# Designing a minibinder for a DUF4143 domain-containing protein

The target is the DUF4143 domain-containing protein from Parachlamydia acanthamoebae.

Target sequence: MHTFNLSLNFGKLLENQVYLDLRRQKKEIFYYSTSEGYEIDFITKVREGQFEMIQVVWDKSDPLTFEREERALISAEKELGIKGRMIDYETYLKSFQTF

Starting binder, the first reference: SEKLKELVDKQEGRTKKIENMSIEQLEKTIKRLSDEKKETLKAIKEADPSDEEAIMYQKIILLYAGLQSDQAFILLEELKEAQQ

Computed backbone of the complex, before any changes:
């Protein structure tokens, strides 16, 4: 129970945090599901005419989680022709250090 | 653990309270959260790496502080615009 579903809850919390950061930056936010059934968390405009996909994951060091999210990005990149990146907790923490 | 679950429940309650805050309350909350983020990050960096539960406890506080701070900033901006 203690370590239980905390990682699943924290993944959603981190996703919500990224969402609010994007809203605070006034970014347009789009969602996407691939034909293979993968969900992409966010698509945003980086600059005029340039978009990126963002997948949020609590812990990239878990090989099964990483592989699953990587497959989602690869699938979506084939369909949309835009680049994606993963944001994990460690990457997000580095952002806190600039605030 | 029960300690971590209790922390999450407390933090969820704090998040909900932000929805009804006034401009003054939001400004004070943002300042408090800024201090809390700095203190919590320092605690994580100085922690005994083997004490995984203590580190996780602090990571949860830091995550919620960031979420609450962004929520408060967004709401504060919306309220100020509505005053125009």
């Amino acid at each position: 129970m203690h370590t239980f579903n905390l990682s699943l809850n924290f993944g959603k919390l981190l996703e919500n945090q990224v969402y609010l950061d994007l809203r605070r930056q006034k970014k347009e936010i789009f969602y996407y599901s691939t034909s293979e059934g993968y969900e992409i968390d966010f698509i945003t405009k980086v600059r005029e005419g340039q978009f990126e996909m963002i997948q949020v994951v609590w812990d990239k060091s878990d090989p099964l989680t990483f592989e699953r999210e990587e497959r989602a990005l690869i699938s979506a990149e084939k369909e949309l022709g835009i680049k994606g990146r993963m944001i994990d907790y460690e990457t997000y923490l580095k952002s806190f250090q600039t605030f | 653990s029960e300690k971590l679950k209790e922390l999450v429940d407390k933090q969820e309650g704090r998040t909900k309270k932000i929805e009804n805050m006034s401009i003054e309350q939001l400004e004070k909350t943002i300042k408090r959260l800024s201090d809390e983020k700095k203190e919590t990050l320092k605690a994580i960096k100085e922690a005994d790496p083997s004490d995984e539960e203590a580190i996780m406890y602090q990571k949860i506080i830091l995550l919620y502080a960031g979420l609450q701070s962004d929520q408060a900033f967004i709401l504060l901006e919306e309220l100020k615009e509505a005053q125009q």

All structures and binding effects described here are predicted by computation, and none has been measured in a laboratory.

## Helix 2 and the middle of helix 3

Q: What does L41K, in the binder's helix 2, do?

A: The mutant ranks about level with the reference and is not kept. Leu41 rests against target Gln97, which the lysine only grazes, and binder Leu62 loses contact with target Phe96. These contacts seem to count for little here.

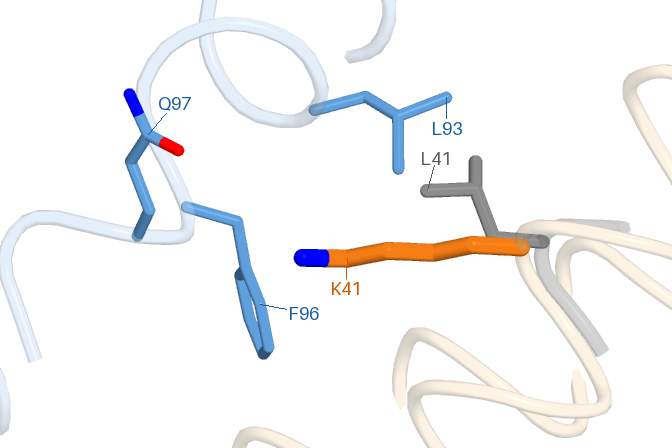
L41K near target Leu93, Phe96 and Gln97, with the old side chain gray, the new one orange and the target's residues blue. Only one of the repeated predictions is pictured each time, with dashes for its possible hydrogen bonds; the text follows the consensus of the predictions, so the two can differ.

Q: How does G66K, in helix 3, fare?

A: It ranks far better and becomes the reference. Glycine, with no side chain, hardly reaches target Gln17 and Phe96. Lysine lies against both, forms a salt bridge with target Asp21 and hydrogen-bonds to target Tyr92. A few contacts shift elsewhere, with binder Ile60 gaining target Trp58, but the likely explanation is local: a long side chain fills a vacant space and brings a positive charge to an acidic partner.

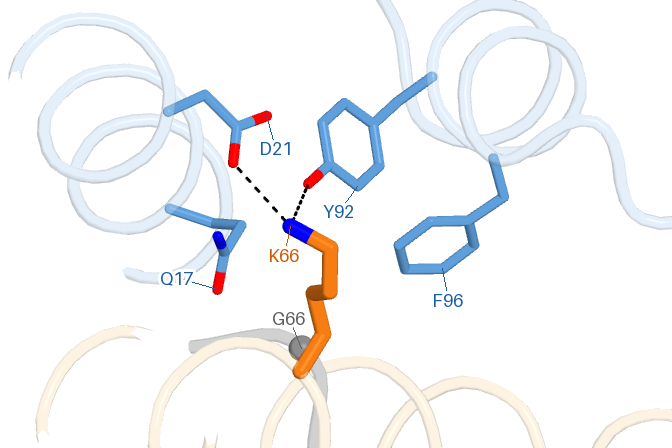
G66K with target Gln17, Asp21, Tyr92 and Phe96.

Q: What follows from pairing K66S with I74V, both in helix 3?

A: The pair underperforms by a wide margin in silico and is dropped. The binder cannot be placed reliably, so its new contacts are unknown. Serine lacks the reach and charge of Lys66, and valine offers less surface than Ile74 to target Arg23 and Arg24. Either loss could contribute.

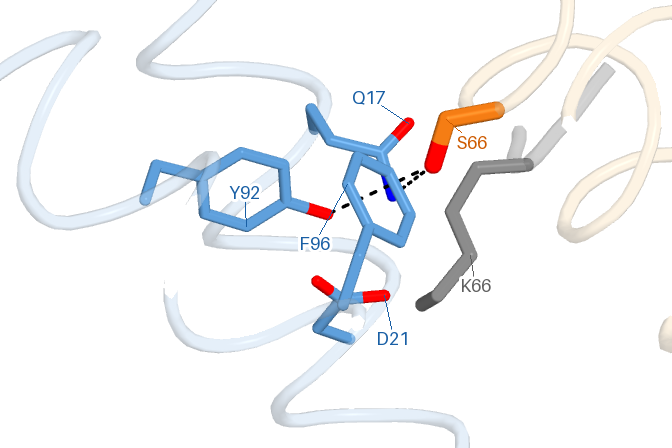
K66S with target Gln17, Asp21, Tyr92 and Phe96.

## Along helix 3 and its neighbours

Q: What is the effect of I60V, early in helix 3?

A: This mutant ranks worse, so Ile60 stays. Isoleucine touches the aromatic rings of target Phe10 and Trp58, whereas valine, one carbon smaller, retains only Phe10. The extra carbon probably lets the side chain span this hydrophobic patch.

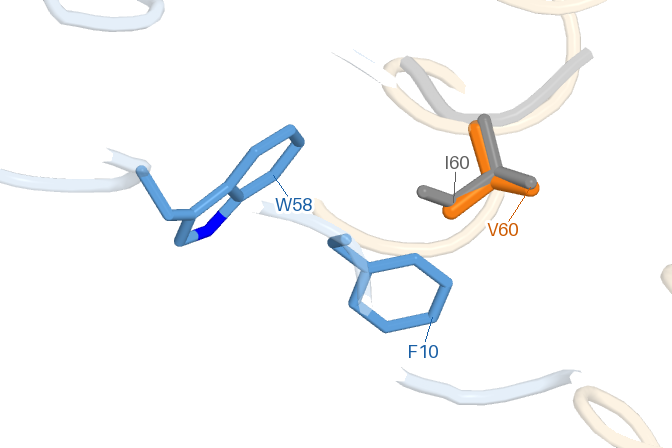
I60V beside target Phe10 and Trp58.

Q: How do the helix 3 mutations L62H and D70S perform together?

A: They underperform the reference in silico. His62 exchanges leucine's contact with target Phe96 for a hydrogen bond to target Tyr89. Ser70 keeps the contacts with target Gln17 and Leu20 but gives up the salt bridge to target Arg24. Between them, binder Lys66 loses its salt bridge and hydrogen bond. The cost cannot be assigned to either mutation, and neither is kept.

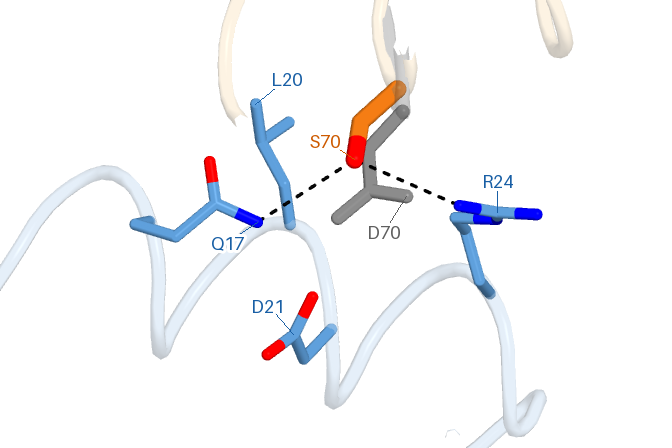
D70S with target Gln17, Leu20, Asp21 and Arg24.

Q: What about V8I in helix 1 with K59D in helix 3?

A: The ranking is essentially unchanged, and the reference stands. Binder residue 8 meets target Phe10 as either valine or isoleucine. Lys59 lies against target Tyr89 and pairs with target Glu90, while Asp59 touches target Leu93 instead. That salt bridge may be dispensable, unless other changes offset its loss.

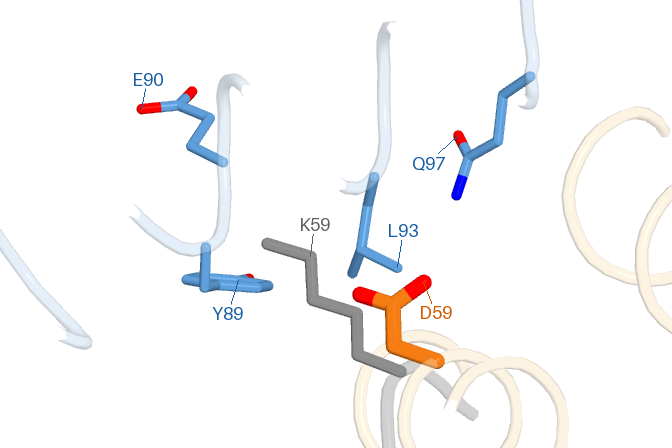
K59D with target Tyr89, Glu90, Leu93 and Gln97.

Q: Where does a mutant with L41H and K66N rank?

A: Far worse than the reference. His41 reaches target Leu93, Gln97 and Phe99, where the reference's leucine has no steady partner. Asn66, however, only brushes target Gln17, Tyr92 and Phe96, and the bridge to target Asp21 is gone. Losing the long, charged lysine is a plausible cause, though the histidine's effect is not separated from it.

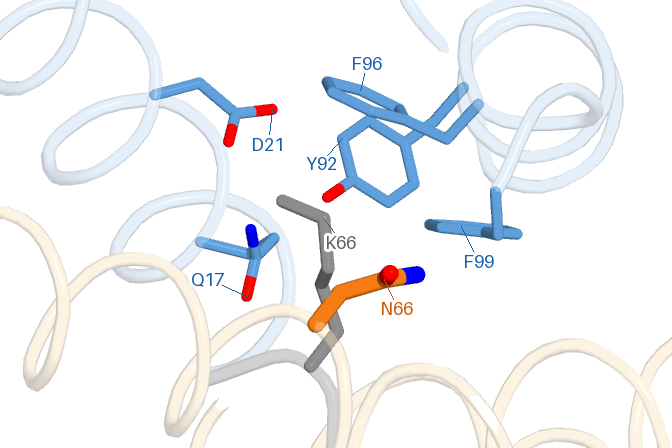
K66N with target Gln17, Asp21, Tyr92, Phe96 and Phe99.

## The rim of the interface

Q: What does E77A, late in helix 3, change?

A: It underperforms heavily in silico. Glu77 makes only glancing contact with target Lys26, and alanine has no lasting contact. Binder Asp70 also slips off target Leu20, and binder Phe73 off target Arg24. The direct contact hardly explains so large a drop, but the negative charge may help position this end of the helix beside a basic patch.

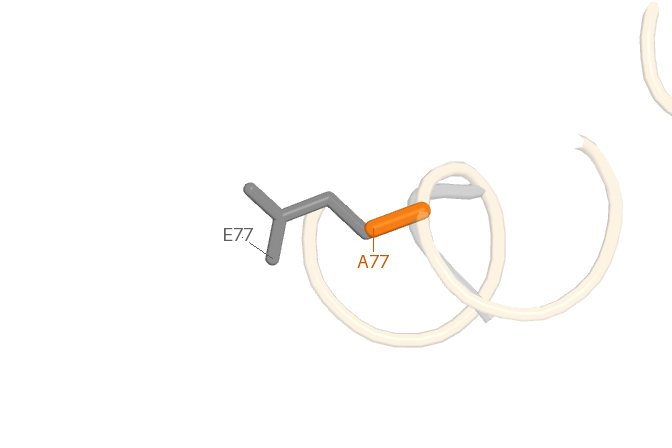
E77A, with the old binder laid onto the new pose and no target residue close enough to draw.

Q: How does the binder respond to S1Y at its N-terminus plus K45S in helix 2?

A: It ranks far worse, and both mutations are discarded. Neither original residue has a steady target contact. Tyr1 gains one with target Leu8, while Ser45 makes none. Target Gln17 loses its hydrogen bond to binder Asp70 and gains one to the backbone of binder Leu63. These small shifts leave the result unexplained.

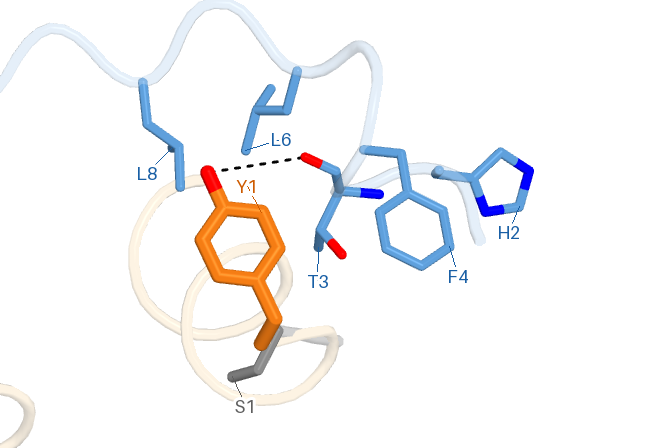
S1Y near target His2, Thr3, Phe4, Leu6 and Leu8.

## The central turns of helix 3

Q: What comes of combining Q25E in helix 2 with Y64F in helix 3?

A: The combination ranks worse. Binder residue 25 has no stable target contact in either form, and Phe64 sits against target Leu13 just as Tyr64 does. The contacts do not reveal whether the added charge or the missing hydroxyl is responsible.

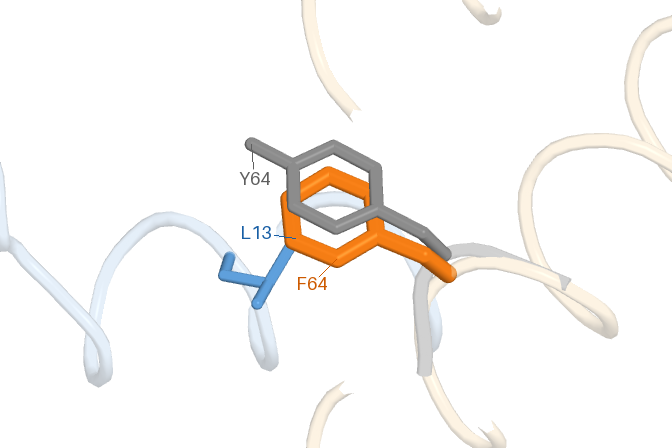
Y64F beside target Leu13.

Q: How does D70T compare with the reference?

A: It underperforms in silico, so Asp70 remains. Aspartate sits near the like-charged target Asp21 but forms a salt bridge with target Arg24. Threonine hydrogen-bonds to target Gln17 and Asp21 and still touches target Leu20 and Arg24, without the bridge. The attraction to Arg24 appears to be worth more than relief from the repulsion.

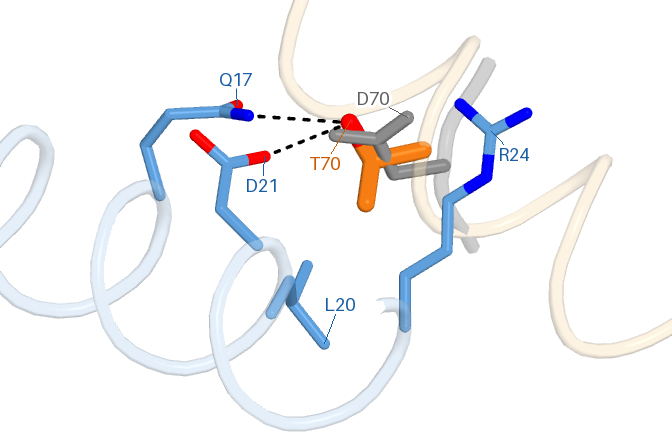
D70T with target Gln17, Leu20, Asp21 and Arg24.

Q: What happens with K66I?

A: The mutant ranks far worse, and no dependable model of its complex emerges. Isoleucine is hydrophobic and branched, with no way to replace lysine's bonds to target Asp21 and Tyr92. As this is the only mutation, it suggests that nonpolar bulk cannot stand in for a long side chain with a charged tip.

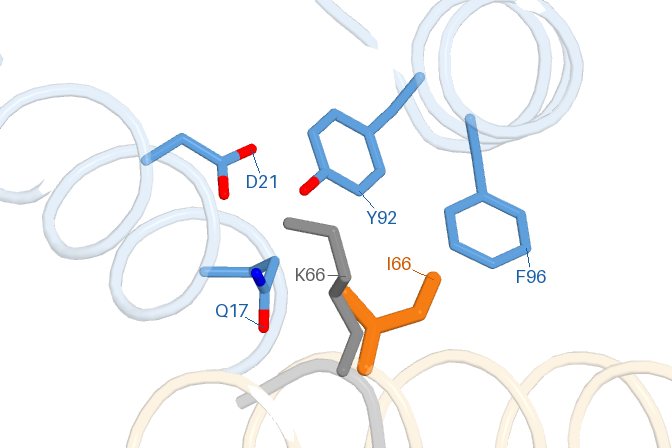
K66I with target Gln17, Asp21, Tyr92 and Phe96.

Q: And Y64F together with D70F?

A: This mutant underperforms severely in silico, and its position on the target is uncertain. Phe70 cannot reproduce aspartate's hydrogen bond to target Gln17 or its bridge to target Arg24, and a large ring may fit poorly among those polar groups. Y64F could add to the cost.

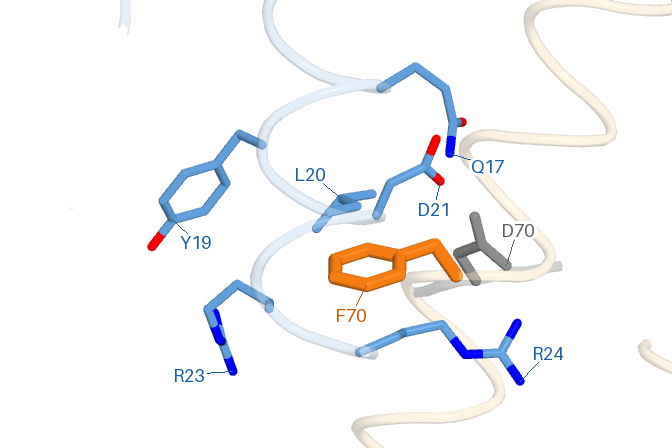
D70F, with the mutant laid onto the earlier design's pose, near target Gln17, Leu20, Asp21 and Arg24.

Q: What is the result of L63G?

A: It ranks far worse, with no trustworthy bound arrangement. In the reference, Leu63 nestles among target Leu13, Trp58 and Tyr92. Glycine would leave that hydrophobic space empty, and its flexibility may also destabilize helix 3.

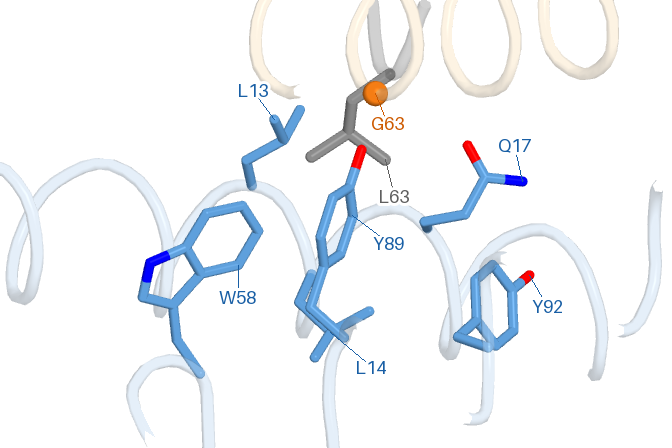
L63G among target Leu13, Leu14, Gln17, Trp58, Tyr89 and Tyr92.

Q: How do L63D and D70Y fare as a pair?

A: They rank far worse, and the prediction does not settle on a complex. Asp63 would put a charge into the hydrophobic site that leucine fills, while Tyr70 would replace the acidic partner of target Arg24 with a bulky ring. Both are plausible liabilities, and their shares are unknown.

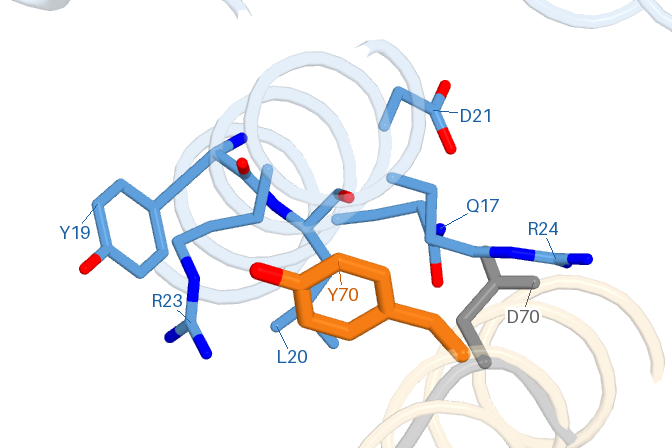
D70Y, with the mutant laid onto the earlier design's pose, near target Gln17, Leu20, Asp21 and Arg24.

Q: What does Y64F do by itself?

A: It underperforms in silico, so Tyr64 stays. Both rings lean on target Leu13, and the contacts do not show why the hydroxyl helps. This mutation alone could account for the earlier drop seen when it is paired with Q25E.

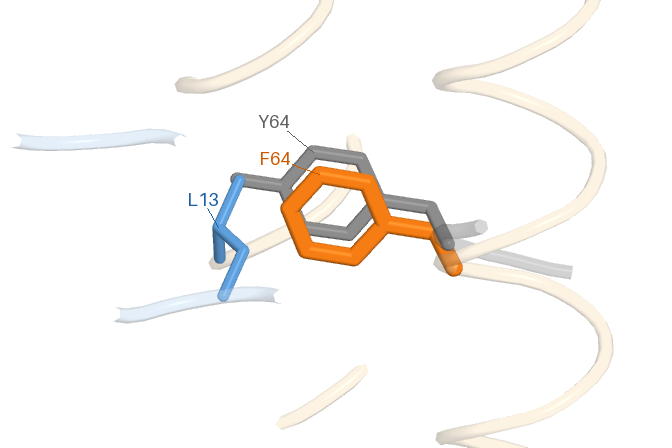
Y64F next to target Leu13.

Q: Where does F73Q, further along helix 3, rank?

A: Worse than the reference. Phe73 lies against target Arg24, and glutamine replaces that contact with a hydrogen bond. An aromatic face suits arginine's flat, charged group, and probably offers more than a hydrogen bond that must compete with water.

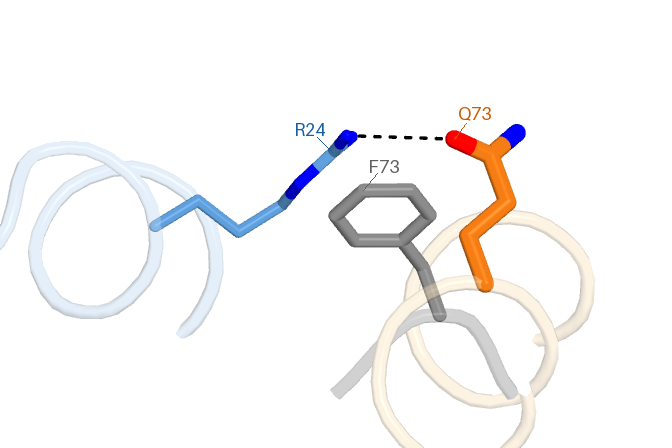
F73Q beside target Arg24.

## Helix 2 and the first turns of helix 3

Q: What happens when L41K in helix 2 accompanies I61K in helix 3?

A: The mutant outperforms the reference in silico and takes its place. Lys41 touches target Phe96, where Leu41 has no steady contact, while binder residue 61 has no regular partner before or after. Binder Lys37 also gains target Phe96, and binder Met56 gains target Tyr89. L41K alone is neutral in the starting binder, which lacks Lys66, so the gain could come from I61K, from L41K in its new setting, or from both.

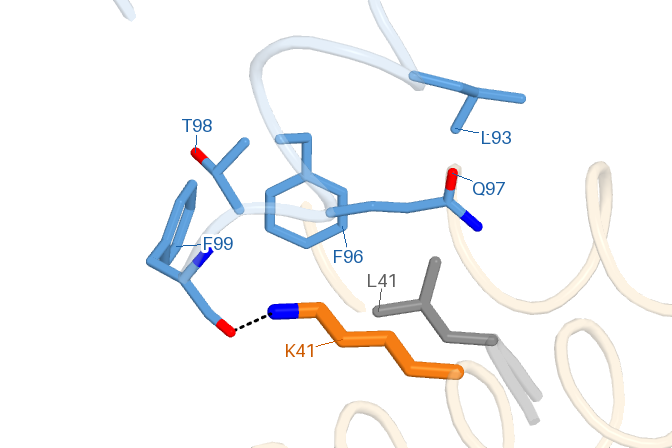
L41K with target Leu93, Phe96, Gln97, Thr98 and Phe99.

Q: How does I60F perform against this reference?

A: It ranks far worse and is not kept. Phenylalanine retains target Phe10 but meets target Leu13 in place of Trp58, and binder Lys37 loses target Phe96. Both a smaller and a larger residue at position 60 thus give up Trp58, suggesting that isoleucine's shape matters as well as its hydrophobicity.

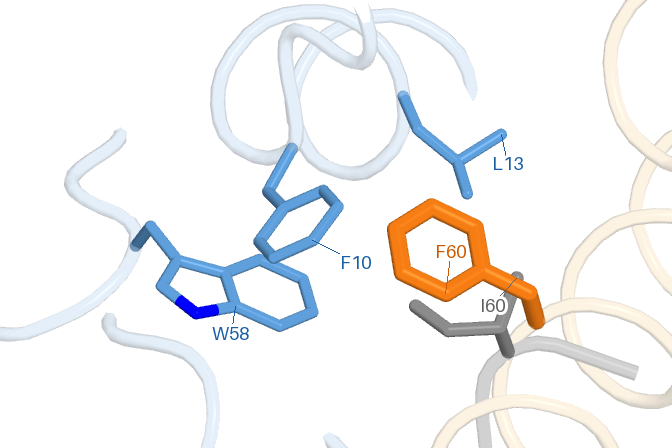
I60F with target Phe10, Leu13 and Trp58.

## The whole interface

The best design carries G66K, L41K and I61K. It ranks far better than the starting binder, and its interface is predicted with confidence.

Final binder: SEKLKELVDKQEGRTKKIENMSIEQLEKTIKRLSDEKKETKKAIKEADPSDEEAIMYQKIKLLYAKLQSDQAFILLEELKEAQQ

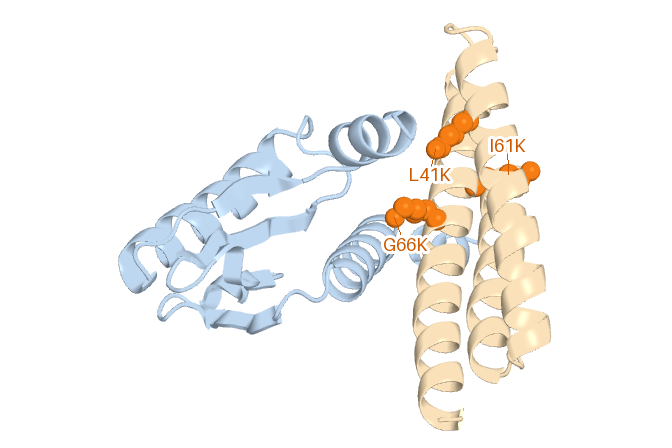
The final complex, with the target pale blue, the binder pale orange and the side chains that differ from the start as orange spheres.

The predictions favor a binder whose helix 3 matches a hydrophobic patch on the target at one end and a basic patch at the other. Between them, the clearest preference is for lysine at binder position 66, which reaches target Asp21 and Tyr92 while lying against Gln17 and Phe96.

At the hydrophobic end, they favor aliphatic side chains of the appropriate size: binder Ile60 against target Phe10 and Trp58, and binder Leu63 against target Trp58, Tyr92 and Leu93. Tyrosine is preferred to phenylalanine at binder position 64. Lysines at binder positions 41 and 61 are favored as a pair, with their separate roles unresolved.

At the basic end, acidic and aromatic residues do best: binder Asp70 and Phe73 for target Arg24, and binder Glu77 for target Lys26. The final model also places binder Leu67 against target Asn16, Gln17 and Leu20, and binder Ile74 and Glu78 against target Arg23, although no single mutation tests these three.

The predictions disfavor a short or uncharged residue at position 66, removing the side chain at 63, shrinking or enlarging Ile60, and taking the negative charge from 70 or 77. A charge at 63 and large rings at 70 also look unfavorable, though they appear only in double mutants. A new hydrogen bond, as at positions 70 and 73, is not predicted to repay the loss of a salt bridge or an aromatic contact.